A site built from exposed strands, flanking helices and scattered charges poses a mixed chemical problem: a binder must cover nonpolar side chains while accommodating the polar groups around them. Here the site belonged to a GIY-YIG domain-containing protein from Fundicoccus ignavus, and every replacement was made in a 73-residue minibinder. All structures and effects on binding were computed, not measured.

Target sequence: MLENSPAVYGVFYKGDKPKFLEVGTGGHFKGKNPNVAIELLEEKWVYGVQEIYIGKATDLRSRLSTYIRFGNTKAVGHWGGRYIWQIADRENLVFAWKYIEEQDPRQVEAKLLQEFKQRHGKYPFANINA

Starting binder: MALAEALRRFEGSEEELREMLEKVKRILERHPDSEAAKAVIEHLEEMLREGVTPMFFTYSQLKALEEVLEEEE

Predicted starting complex, target first:
């Protein structure tokens, strides 16, 4: 079962490059349009990798539920992964997580992001603070 | 090939898979017509048969898991 426990999680894409939608299914949170120009998404895409988003949660069950609801047009708070929902073939998305017991999930997430940037020269596709 | 390598950064344990499988089986006993619970069970059993330890779900499988969790509540 998904647990109300601290974790890091990843979103992966099974393919080389998806088709992007001009208008995806991400919710309008606080009245803000989640969609961005396809040109920006194409510039953010990292070729040759499967990881497209790395995140953390203090409560994994709640975070993943919010993530699915945001991607299904609900006006809930999951702004940080919004690029995912402009991907046309969502059936090629894969989600995975790892519970964190002895470390701060923020530090684990930061380490994963820094290692990714060292390997590929930029942050994952949907990690906006690149 | 590349997906399997990427998933290893999110490696879990066989115990976690078995615990989740047992919980979903108990939900199916209470809701024997739940197609979502059946789909999650099939996925978890396949992971155990293949010796796959990263706990991962496709988009449709994650939606099924969310539905199962709502049935528990």

Each design was compared with the template, the best binder up to that point. The first carried T58→W/L62→E. T58 had only grazed the target's strand around V94, whereas L62 had rested on target I68, F95 and W97. What the pair did to predicted binding was weaken it severely, leaving no reliable bound structure. A carboxylate in that nonpolar patch was a plausible cause, as was the added bulk at 58.

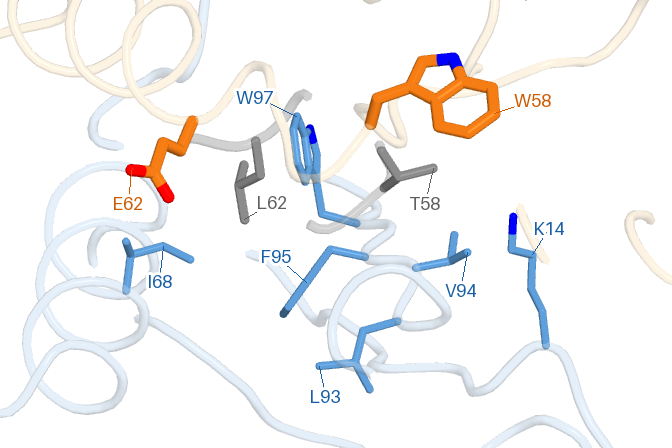
T58→W/L62→E on the template's pose near target I68, V94, F95 and W97, with old side chains gray, new ones orange and target residues blue. Only one of the repeated predictions is pictured each time, with dashes for its possible hydrogen bonds; the text follows the consensus of the predictions, so the two can differ.

F57→W enlarged a strand residue that had hydrogen-bonded, backbone to backbone, with target F95 and lain against W97. The computed outcome was a large loss of binding. The binder could not be placed with confidence, perhaps because the indole did not fit while the strands stayed paired.

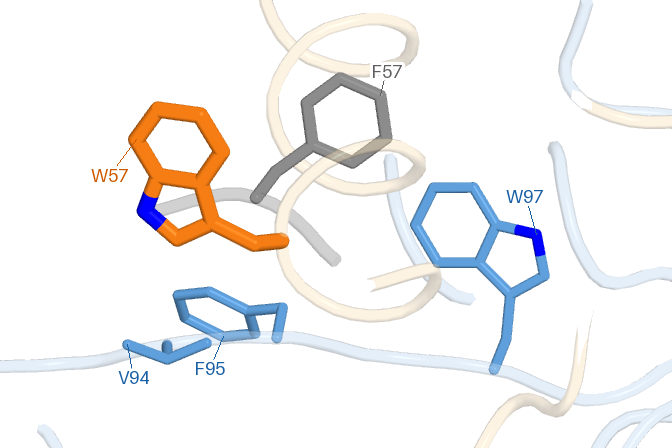
F57→W on the template's pose, with target V94, F95 and W97.

In F10→E/M20→V, the original phenylalanine had sat among target V8, Y9, G10, F12, A96, W97 and L112, and the methionine against target M1 and L2. The pair seemed to diminish modelled affinity sharply. No dependable complex emerged; charge in the largely nonpolar pocket was the likelier cause, although the replacements were not separated.

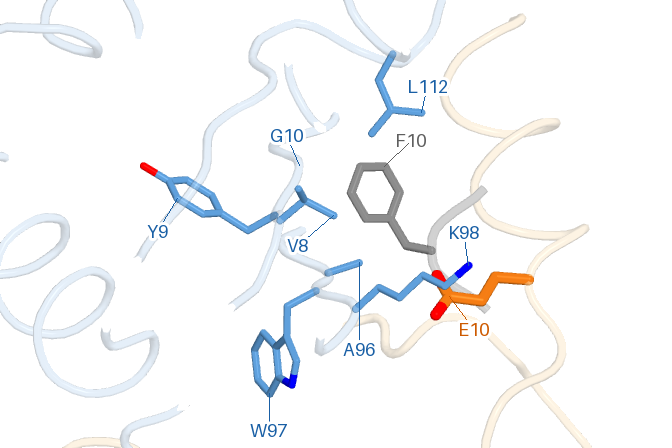
F10→E on the template's pose, with target V8, Y9, G10, A96, W97 and L112.

K23→R replaced a lysine that had touched target M1 and formed a salt bridge with E3. It was predicted to strengthen binding and became the template. Arginine kept the bridge despite lying near the like charge of target R61, and its broader guanidinium group may have engaged the carboxylate better.

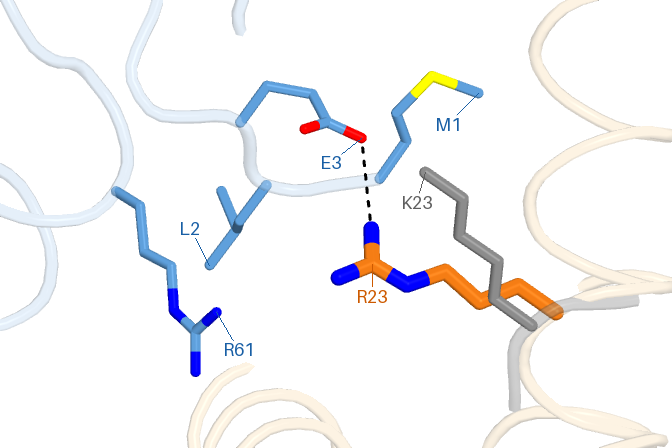
K23→R with target M1, L2, E3 and R61.

L62→V/E66→F changed the leucine on target I68, F95 and W97 and a glutamate that now only brushed target R61 and S65. The outcome was a gain in predicted binding, and both were carried forward. V62 retained I68 and F95, while F66 lay along R61, L64 and S65. The ring's coverage of this target helix may have helped, but neither replacement was tested alone.

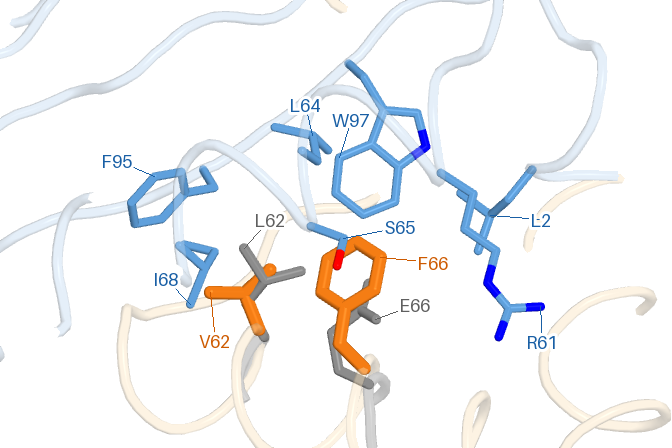
L62→V/E66→F with target R61, L64, S65, I68, F95 and W97.

G12→V/V24→A altered positions that had made no lasting target contact. Modelled affinity fell steeply. V12 just reached target W97 and A24 just reached M1, which explained little; the binder's loop may have needed glycine's flexibility, or its core the valine.

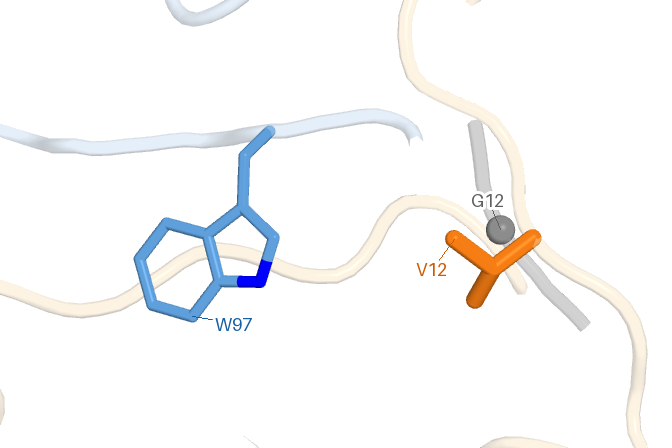
G12→V with target W97.

E19→Q/K63→R involved residues that had skimmed target M1 and I68, respectively. Their computed effect was to weaken binding. Q19 remained marginal and R63 settled on I68, but binder E16 lost target Y99 and binder F66 lost R61. The new contact apparently did not compensate.

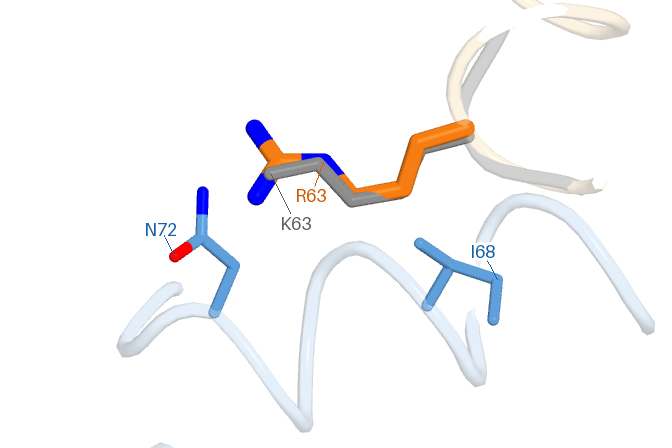
K63→R with target I68 and N72.

L3→F replaced a leucine that had lain against target F12, K14 and Q50. The predicted outcome was a loss of binding. The ring kept K14 and Q50 but exchanged F12 for V94, suggesting that leucine better matched the surface over F12.

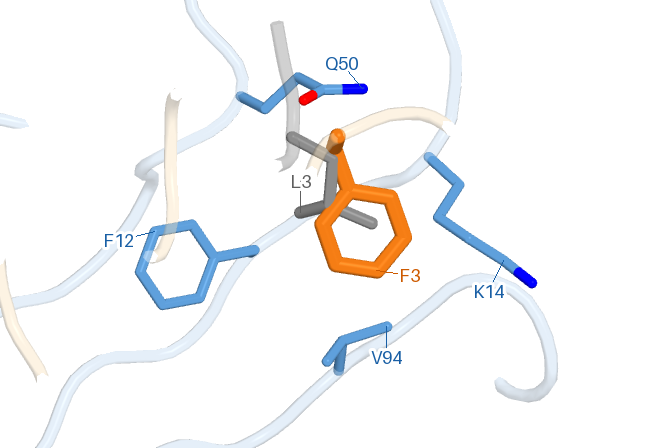
L3→F with target F12, K14, Q50 and V94.

F56→Y added a hydroxyl to a ring resting on target V94. It seemed to diminish affinity in the model. Tyrosine touched the same residue and gained no hydrogen bond to the target, so the contacts offered no clear explanation.

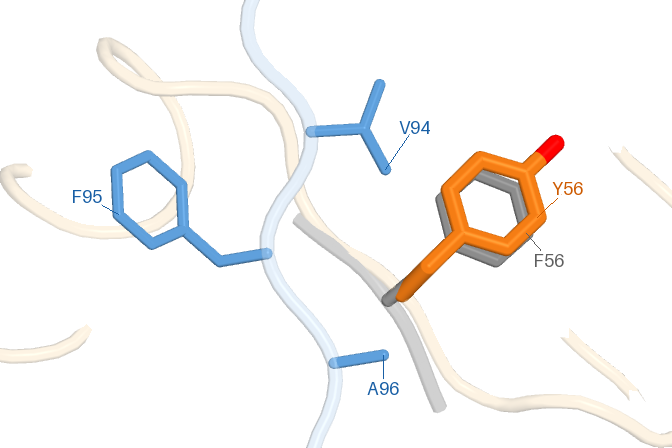
F56→Y with target V94, F95 and A96.

M20→N shortened a side chain that had contacted target L2. Binding was expected to weaken as a result. Asparagine lay against target Y99 instead, and the small polar amide was probably a poor substitute for methionine beside the target's nonpolar N-terminal residues.

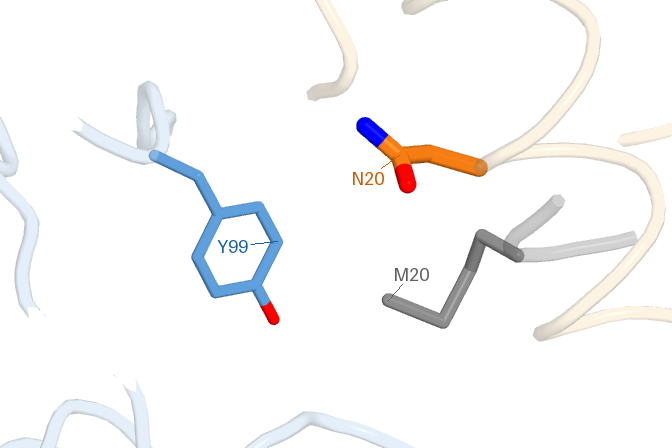
M20→N with target Y99, the old binder overlaid on the new pose.

In L7→F/Y59→F, the leucine had touched target F12, and the tyrosine had lain among target I68, W85, R90 and F95 with a backbone hydrogen bond to L93. The outcome was a large loss of computed binding. F59 preserved those contacts, and F7 spread onto V94 and A96, while binder L3 lost target F12. Crowding by F7 and removal of the hydroxyl were both possible causes.

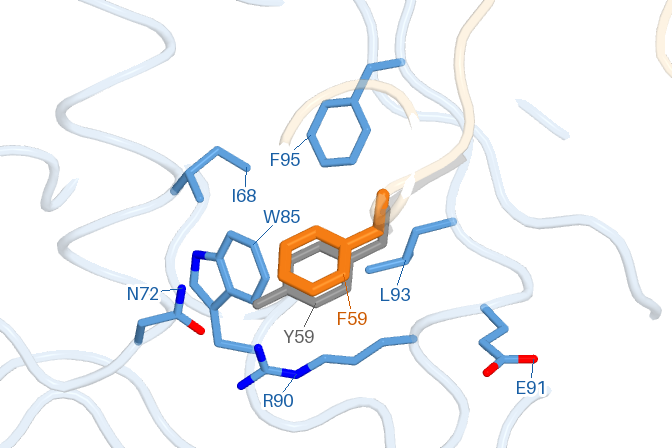
Y59→F with target I68, W85, R90, L93 and F95.

L7→V/F66→E changed the leucine on target F12 and the ring along target R61, L64 and S65. Predicted affinity dropped markedly, and no trustworthy complex was obtained. Both replacements removed nonpolar surface, which may have loosened separate parts of the interface at once.

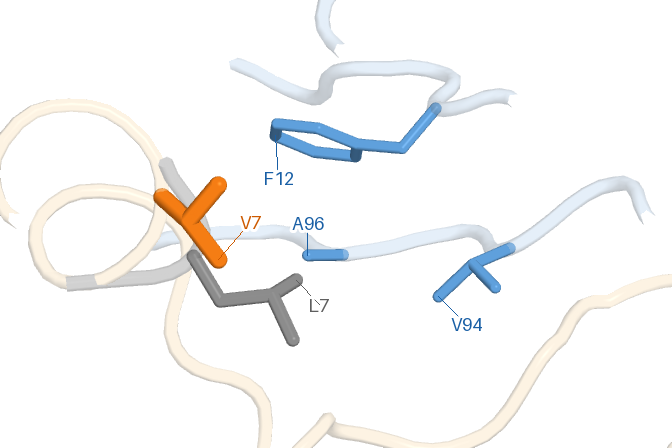
L7→V with target F12, V94 and A96.

F10→I/R23→N replaced the ring in the pocket around target G10 and the arginine paired with target E3. Together they weakened modelled binding greatly. I10 touched F12, A96 and W97 but no longer V8, Y9 or G10, and N23 touched M1 without a salt bridge. Either the underfilled pocket or the lost charge pair could have been responsible.

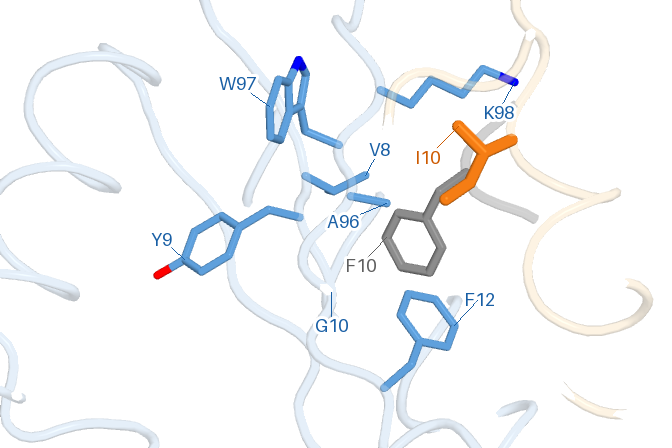
F10→I with target V8, Y9, G10, F12, A96 and W97.

P54→I/F56→Y combined a loop proline that had no persistent target contact with the ring on target V94. The computed outcome was a gain in binding, and this design became the template. I54 grazed target A96, Y56 covered V94 and A96, and binder M55 gained a backbone hydrogen bond to target W97. Because F56→Y alone had been unfavorable, the gain depended on I54, alone or with the tyrosine. Removing proline probably let the strand pairing extend.

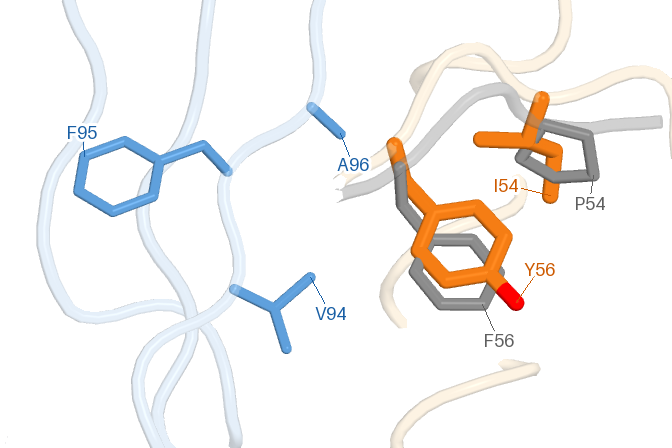
P54→I/F56→Y with target V94, F95 and A96.

Y59→S removed a ring that had contacted target W85, R90 and F95, from a residue hydrogen-bonded to R90 and the L93 backbone. It seemed to cut predicted affinity drastically. No credible bound arrangement remained, presumably because serine's short side chain could neither fill the space nor reach as far with its hydroxyl.

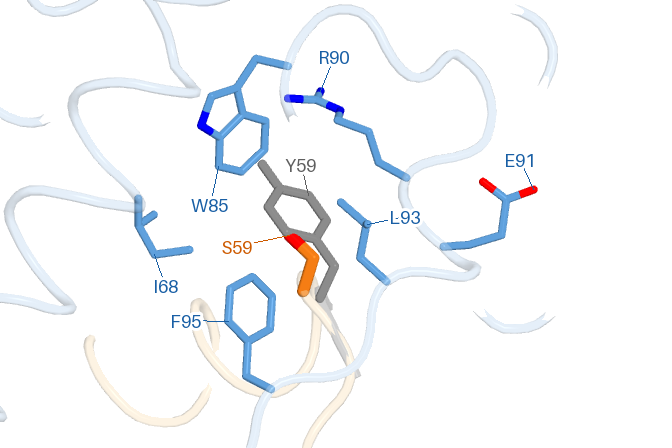
Y59→S with target I68, W85, R90, L93 and F95.

M55→F/Y56→F altered the methionine that lay on and paired with target W97, and the tyrosine over target V94 and A96. The pair was computed to weaken binding. Those contacts persisted and F55 reached target Y99, but binder E16 lost Y99 and binder E11 lost its backbone hydrogen bond to target K98. The new ring may have displaced these neighbors, although the lost hydroxyl could also have mattered.

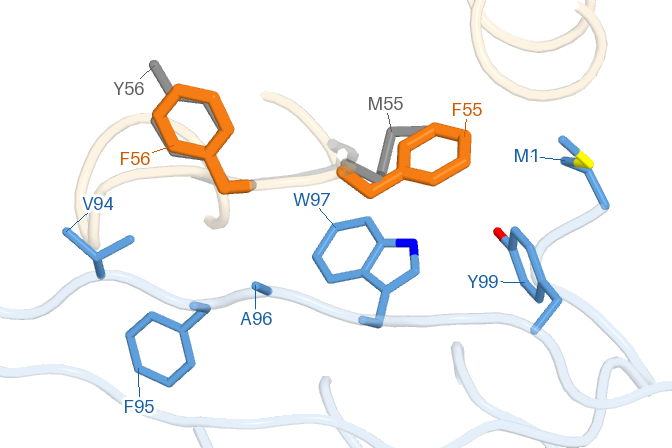
M55→F/Y56→F with target V94, A96, W97 and Y99.

F10→D/F66→Y changed the rings in the target's G10 pocket and along its R61, L64 and S65. The outcome was a large predicted loss of binding. D10 made no stable target contact, while Y66 hydrogen-bonded to S65 but left R61 and L64. The vacated pocket fitted the earlier results at position 10, though Y66 may have contributed.

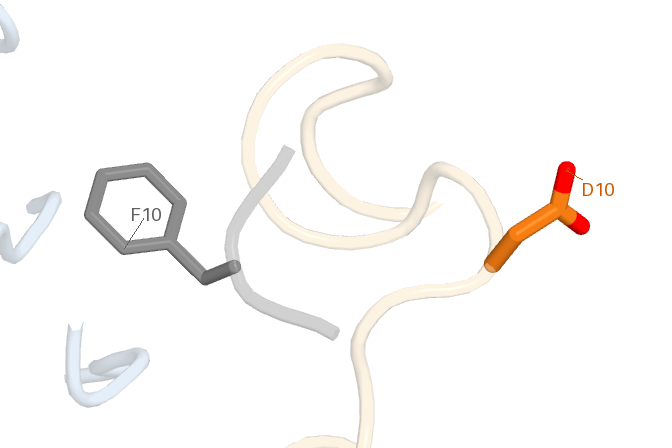
F10→D with the old binder overlaid on the new pose and no target residue near enough to be drawn.

E16→M/M55→I replaced residues that had rested on target Y99 and W97, respectively. Modelled affinity declined sharply. Both contacts survived, as did the backbone bond at 55, but binder F10 and E11 lost their hold on target K98. These shifts did not readily account for so large an effect.

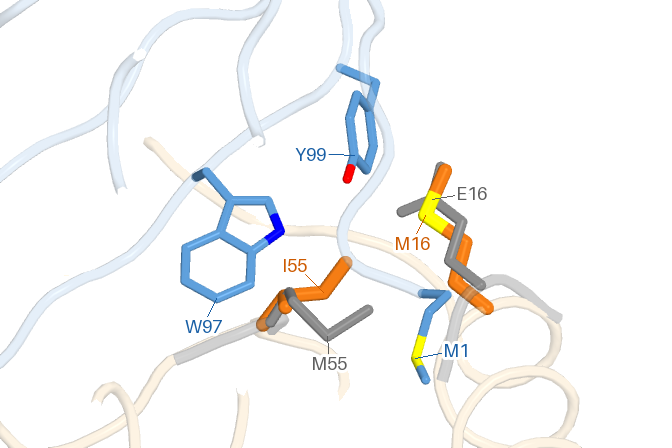
E16→M/M55→I with target M1, W97 and Y99.

The best design overall carried K23→R/P54→I/F56→Y/L62→V/E66→F. It was predicted to bind far better than the starting binder, through a confidently modelled interface.

Final binder: MALAEALRRFEGSEEELREMLERVKRILERHPDSEAAKAVIEHLEEMLREGVTIMYFTYSQVKALFEVLEEEE

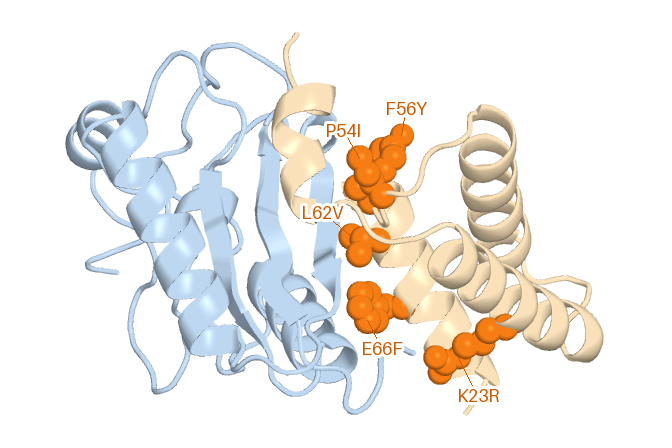
The final complex, with the target pale blue, the binder pale orange and side chains differing from the start as orange spheres.

The predictions favored a binder that paired its backbone with target L93, F95 and W97 through positions 59, 57 and 55, with isoleucine rather than proline at 54 when tyrosine occupied 56. Aromatic side chains appeared to carry the interface: binder F10 in the pocket around target G10, F57 on W97, Y59 among W85, R90 and F95, and F66 along R61, L64 and S65. Around them, the preferred design had leucines at 3 and 7 on target F12, methionines at 20 and 55 on L2 and W97, valine at 62 on I68 and F95, and arginine at 23 opposite E3.

The single replacements argued against larger rings at binder positions 3 and 57 and small polar residues at 20 and 59. Less directly, the paired replacements argued against acids at 10, 62 and 66, a smaller side chain at 10, and disturbing G12 and V24 together.